The starting design was a 68-residue minibinder of three helices. It sat with its second helix across a helical face of the target, a TPR repeat (kinesin light chain) protein from Cyanophyceae.

Target sequence: MNNLAELYRKQGKYEAAEPLYVDALAMWKKLLGEEHPDVAQSMNNLAALYYSQGKYEVAEPLYVDALAISKKLLGEEHPDVASSMNNLAELYRKQGKYEAAEPLYVDAIKILETVLGNEHPWTITIRNNYQIMLDKMS

Starting design: SPELEEMVRRVVAEEVREMKAAGEYTSDEAAFIILVLVAGLREGEIRDEEDGRRLIREAREAWKEMQQ

Modelled complex:
């Protein structure tokens, strides 16, 4: 999201974006309720920030909750659900939890192949992510 | 302050409602507005409803410029 990146650059004087994302998630929940697609997106954004900082234990419950909400609201074969599966799989791969990551990659790839096709950028990206994990397992 | 946070929440909710009524609502713009307001709260830039509404207008103008 280029517009969030510009906000992030403007706030480069502040030492961390975390407090802003924490407060934004709290505001989204109060505005829309806990089970809303925009709340799930906000959870993914905060989890991605923690993930980029190596704070995997803090990121995990956010990714898990976002995936559960997305499945409930959008259906289990929605492309956004596949994207959430990839996010959680990436987290597990970084932790070396390959047995937990693999079914998430496989399921996400199957969804995207079926819905978007084999040549779609999202499909290609998740296949590459899965291949990275397979290479590290050998 | 809890009172200021609640006031900002009301102002944002009103703006989101108006955006939806005008057919202008997108999740991306709303997320940007919320981040701007949250930053404004933390920087002490919002002291009353007028400040909040002004900052929303500024955020919306900035958003439109970024789309061009």
């Amino acid at each position: 999201m280029n517009n969030l990146a510009e906000l992030y650059r403007k706030q480069g004087k502040y030492e961390a974006a975390e407090p802003l994302y924490v407060d934004a998630l709290a505001m989204w929940k109060k505005l829309l309720g806990e089970e809303h697609p925009d709340v799930a997106q906000s959870m993914n954004n905060l989890a991605a920030l923690y993930y980029s900082q190596g704070k995997y234990e803090v990121a995990e419950p956010l990714y898990v909750d976002a995936l559960a909400i997305s499945k409930k609201l959008l259906g289990e074969e929605h492309p956004d659900v596949a994207s959430s599966m990839n996010n959680l799989a990436e987290l597990y791969r970084k932790q070396g939890k390959y047995e937990a990551a693999e079914p998430l990659y496989v399921d996400a790839i199957k969804i995207l192949e079926t819905v978007l096709g084999n040549e779609h950028p999202w499909t290609i990206t998740i296949r590459n992510n899965y291949q990275i994990m397979l290479d590290k397992m050998s | 302050s809890p009172e200021l946070e609640e006031m900002v929440r009301r102002v944002v909710a009103e703006e989101v409602r108006e955006m939806k009524a005008a057919g202008e609502y997108t999740s991306d713009e709303a997320a940007f507005i919320i981040l701007v307001l949250v930053a404004g709260l933390r920087e002490g830039e919002i002291r009353d409803e007028e400040d909040g509404r002004r900052l929303i207008r500024e955020a919306r103008e900035a958003w439109k410029e970024m789309q061009q």

The binder's A30, A31, I34, L35 and V38 covered a largely hydrophobic patch formed by target L20, Y21, A24, M27 and W28. On one flank, binder Y25 and S27 hydrogen-bonded to target D38; on the other, binder R42 formed a salt bridge with target D23. All structures and binding outcomes here are predictions, with no experimental measurements behind them.

The first step, A to E at binder position 31, was predicted to strengthen binding greatly. Alanine had simply rested against target W28. Glutamate kept that contact and added hydrogen bonds to target W28 and N45, while a shift in pose brought binder V12 against target L31 and binder L35 against target A24. A side chain able to reach polar partners probably suited this site. This became the best design so far, and each later step was made on, and compared with, whichever design then held that place.

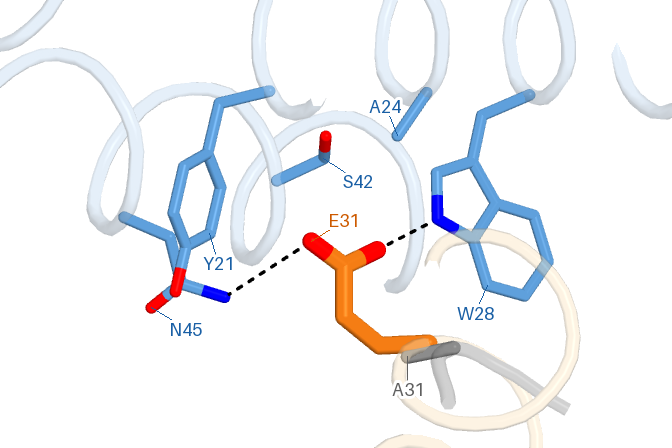
A to E at position 31 near target W28 and N45, with the old side chain gray, the new one orange and target residues blue. These views use one predicted model apiece and draw its polar contacts as dashes; some don't hold up in repeat predictions, and the text doesn't count them.

With V to L at position 8, the design ranked far worse. Valine had packed against target M27, which leucine only grazed despite its extra carbon. Shape seemed to matter more here than hydrophobic bulk.

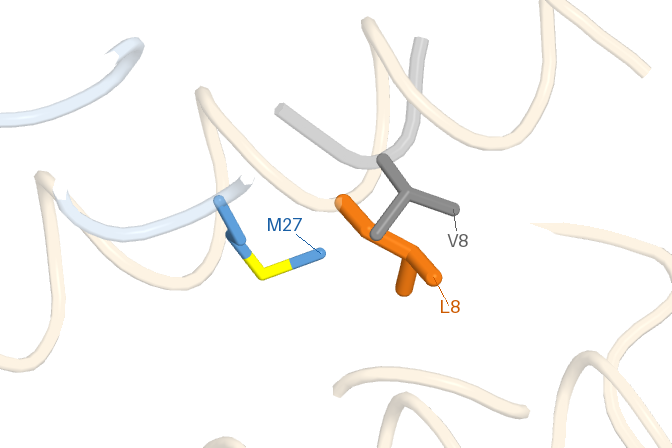
V to L at position 8, beside target M27.

Changing R to E at position 9 left the ranking about the same. Both residues lay against target M27 and K30, and glutamate replaced a close pair of positive charges with a salt bridge to K30. Such bridges often yield little where water competes for the charges, which may have applied here. The mutation was not kept.

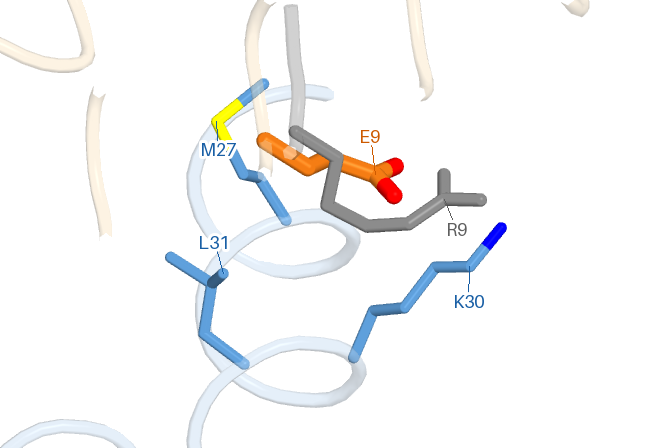
R to E at position 9, with target M27, K30 and L31.

D to G at position 28 was expected to leave affinity essentially unchanged. The aspartate's hydrogen bond to target Q41 disappeared, along with binder S27's bond to target D38 and binder E31's packing against target W28. These contacts appeared dispensable, but with nothing gained, aspartate stayed.

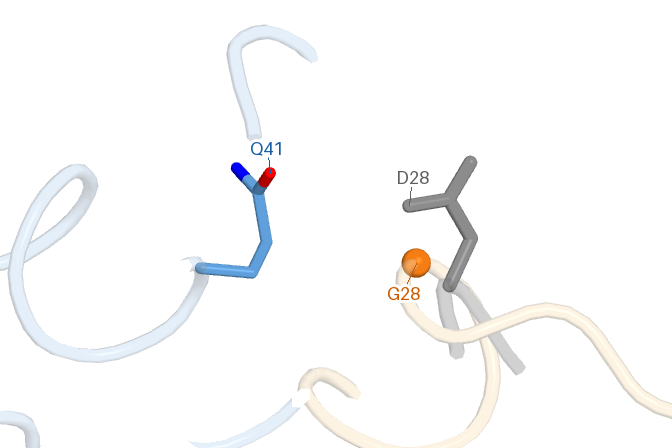
D to G at position 28, beside target Q41.

The next step combined I to R at position 34 with V to T at position 36 and was predicted to weaken binding sharply. Isoleucine had nestled among target A24, M27 and W28. Arginine kept W28 but left the others, forming a salt bridge with target D38 as the pose shifted. Position 36 had no lasting target contact in either form. Lost hydrophobic packing at 34 was the likelier cause, although the mutations were not tested separately.

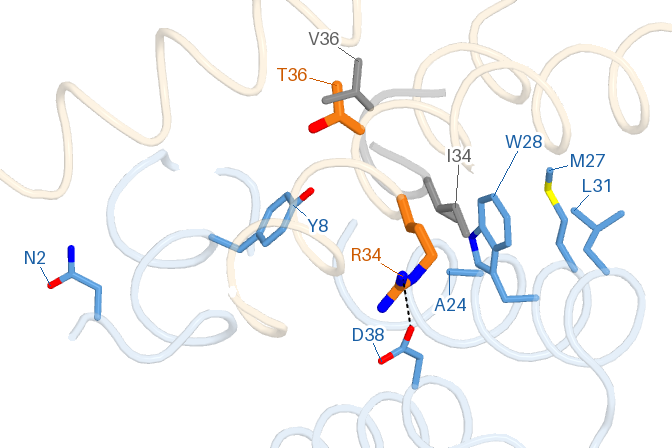
I to R at position 34 and V to T at position 36, with target residues including A24, M27, W28 and D38.

Y to I at position 25 was expected to hurt considerably. This loop tyrosine had hydrogen-bonded to target D38, whereas isoleucine, which lacks a hydroxyl, found no stable contact. The binder moved, and its E31 and L35 lost their packing on target W28 and A24, respectively. A new salt bridge from binder K20 to target D38 apparently could not replace the tyrosine as an anchor.

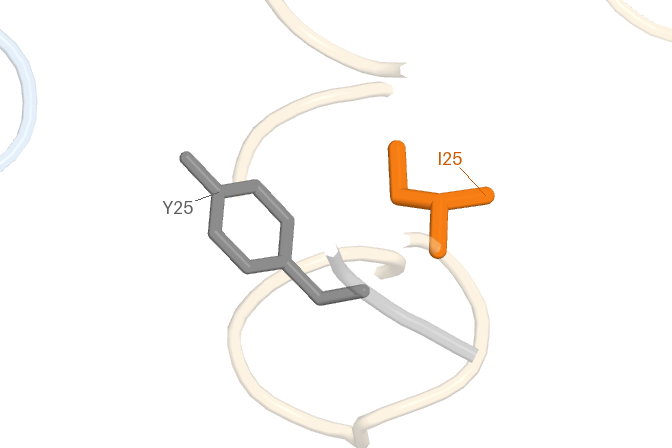
Y to I at position 25, with the old binder laid onto the new pose.

A variant carrying V to L at position 8 and A to Y at position 62 ranked far worse. Leucine again only brushed target M27. In the third helix, alanine's contact with target M1 gave way to tyrosine's with target Y8, and the pose changed. Since the leucine had been costly alone, the tyrosine's own effect remained unknown.

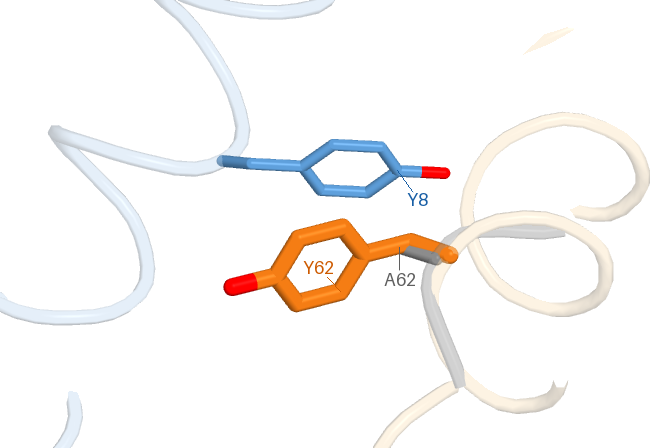
A to Y at position 62 near target Y8, with the old binder laid onto the new pose.

Pairing R to E at position 9 with V to N at position 38 was expected to reduce affinity substantially. Glutamate again bridged to target K30, a change that had been neutral alone, so suspicion fell on position 38. Valine had packed against target L20 and D23, while asparagine instead hydrogen-bonded to the backbone of L20. That bond probably did not repay the lost packing and the cost of taking an amide out of water.

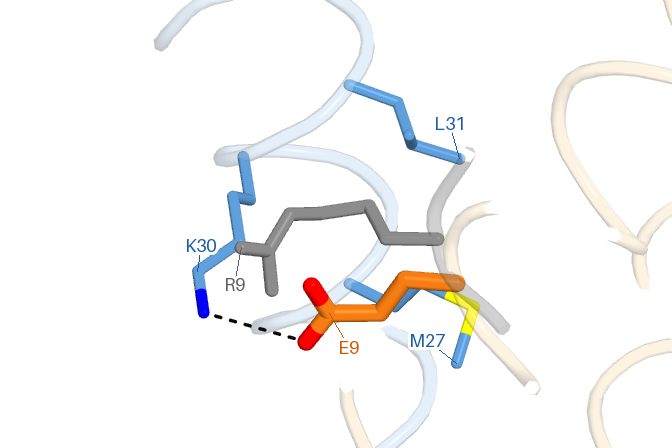
R to E at position 9, near target M27, K30 and L31.

D to L at position 28 was predicted to weaken binding markedly. The hydrogen bond to target Q41 was replaced by glancing contacts with target M1 and Q41. Glycine had lost the same bond without penalty, so the contacts did not explain this result; a bulky nonpolar group may have been poorly suited to the site.

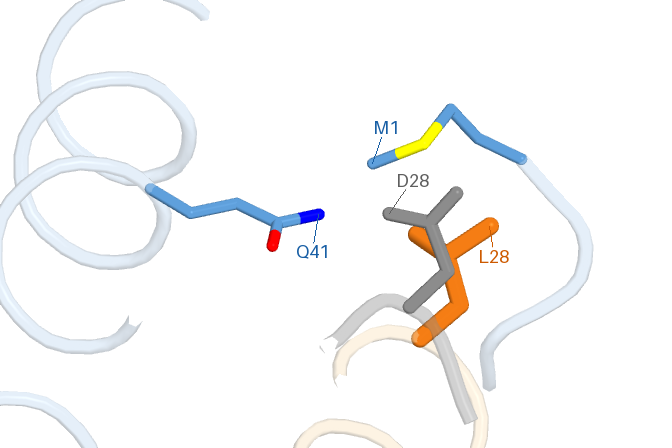
D to L at position 28, with target M1 and Q41.

After L to S at position 35, the design ranked far worse. Leucine had spanned target L20, Y21 and A24, and with serine the binder could not be placed reliably. A small polar side chain presumably could not cover this hydrophobic surface.

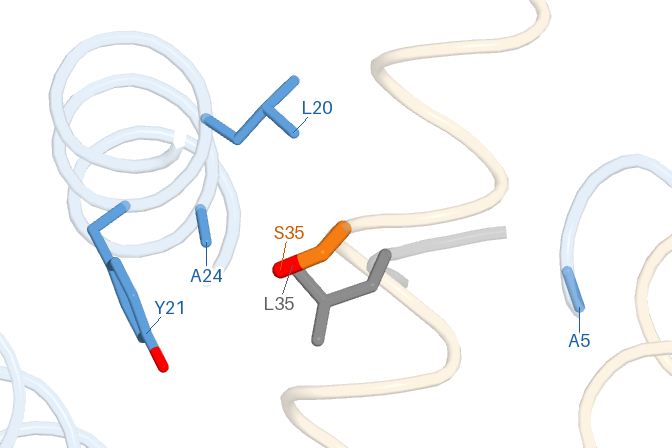
L to S at position 35, among target A5, L20, Y21 and A24.

Together, R to Q at position 9 and V to L at position 16 were expected to enhance affinity. Glutamine preserved the contacts with target M27 and K30 without setting a positive charge beside the lysine. Leucine reached target W28, where valine had made no consistent contact, although binder V12 lost touch with target L31. The new packing was a plausible source of the gain, but neither mutation was isolated. Both joined E31 in the best design so far.

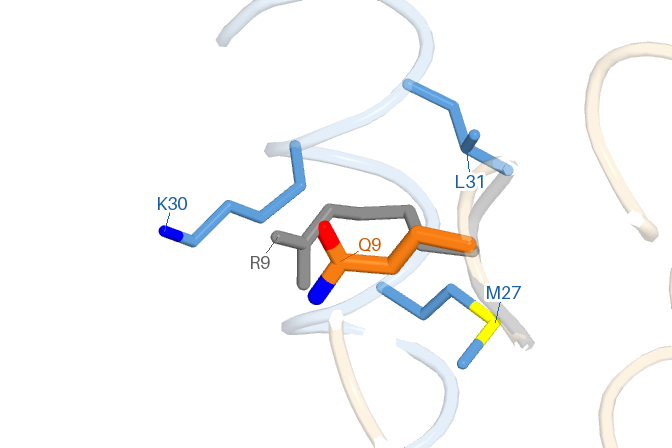
R to Q at position 9, with target M27, K30 and L31.

A step joining L to F at position 35 and V to E at position 38 was expected to hurt badly. The original residues had covered target L20 and its neighbours, and the variant yielded no dependable pose. Phenylalanine may have been too bulky, or glutamate may have been repelled by target D23, but the blame could not be divided.

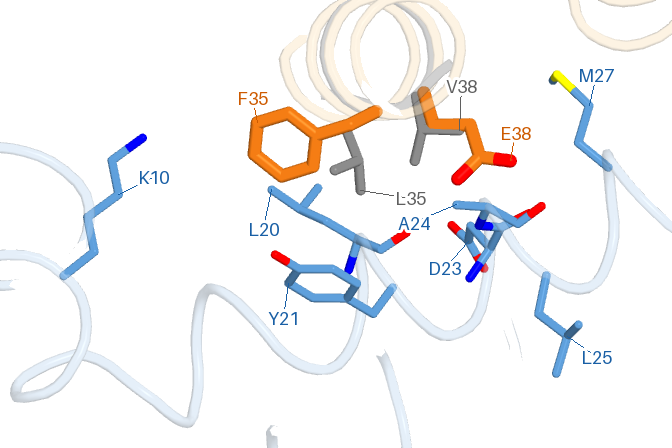
L to F at position 35 and V to E at position 38, laid onto the earlier pose near target L20, Y21, D23 and A24.

L to Y at position 35 ranked far worse. Tyrosine retained target Y21 and A24 but lost L20. As the binder shifted, target W28 lost both its packing with binder L16 and its hydrogen bond with binder E31. Taken with the serine result, this suggested a site that favored a medium-sized aliphatic side chain.

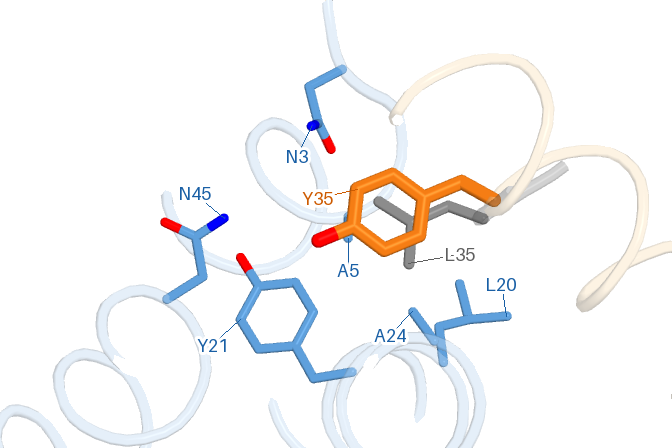
L to Y at position 35, with target residues including L20, Y21 and A24.

For L to P at position 16, the prediction was much weaker binding. Leucine had leaned on target W28, and the proline variant had no trustworthy placement. Besides removing that reach, proline lacks the backbone NH needed for helical hydrogen bonding and may have distorted the first helix.

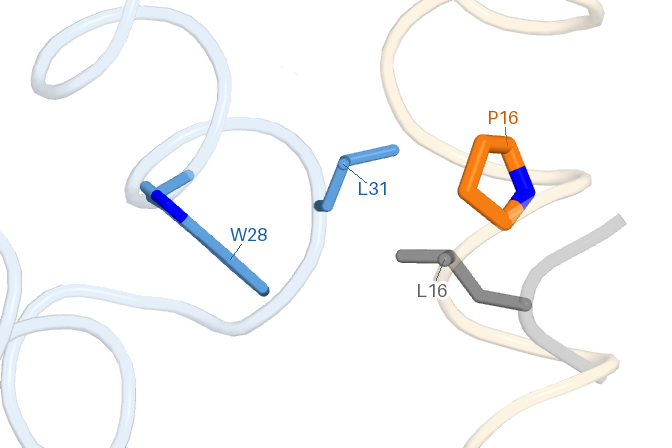
L to P at position 16, laid onto the earlier pose near target W28 and L31.

S to F at position 27 was predicted to strengthen binding. Serine's hydrogen bond to target D38 gave way to a ring lying against target W28, D38, Q41 and S42, and binder D28 lost its bond to target Q41. Broader packing seemed to outweigh these polar contacts, which the glycine step had already suggested were expendable. The mutation was carried into the best design so far.

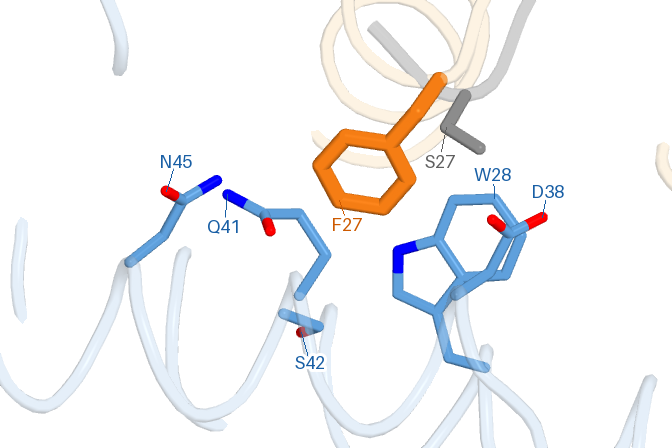
S to F at position 27, with target W28, D38, Q41, S42 and N45.

E to Q at position 31 made little difference to the ranking. Glutamine kept the hydrogen bond to target W28 and dropped the one to target N45. In this background, neither the negative charge nor the N45 bond appeared essential. Glutamate was retained.

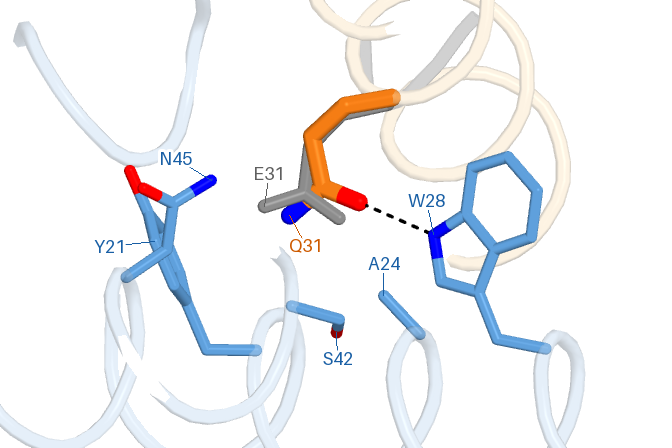
E to Q at position 31, near target W28 and N45.

Q to E at position 9 was expected neither to help nor to hurt appreciably. Packing on target M27 and K30 persisted, and a salt bridge to K30 once more brought no evident benefit, so glutamine stayed.

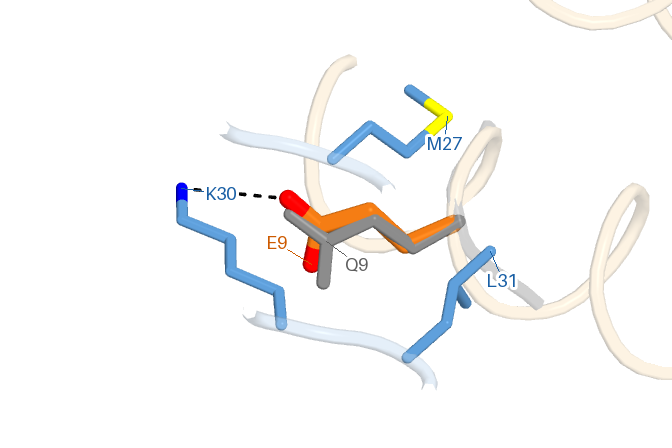
Q to E at position 9, beside target M27, K30 and L31.

The best design overall carried A to E at position 31, R to Q at position 9, V to L at position 16 and S to F at position 27. It ranked far better than the start, and its interface was predicted with confidence.

Final design: SPELEEMVQRVVAEELREMKAAGEYTFDEAEFIILVLVAGLREGEIRDEEDGRRLIREAREAWKEMQQ

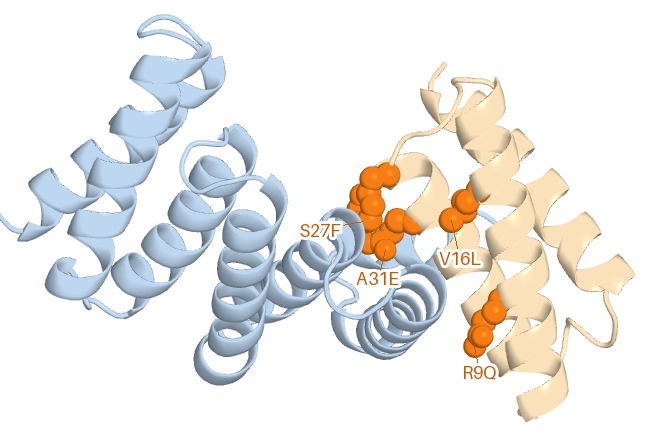
The final complex, with the target pale blue, the binder pale orange and side chains that differ from the start as orange spheres.

Against this target, the predictions favored a closely fitted aliphatic core: binder I34, L35 and V38 over the target helix running from L20 to W28, with binder V8 against target M27. They also favored surrounding target W28 with an aromatic ring at binder position 27, a hydrogen-bonding glutamate or glutamine at 31 and, probably, leucine at 16. At the edges, they preferred binder Y25 bonded to target D38, while the salt bridge from binder R42 to target D23 remained in place but untested. Binder position 9 tolerated positive, neutral and negative side chains.

The changes they disfavored were polar or charged residues in the binder's core, even when these made a new bond, along with an aromatic ring at 35, leucine at 8 or 28, isoleucine at 25 and proline at 16.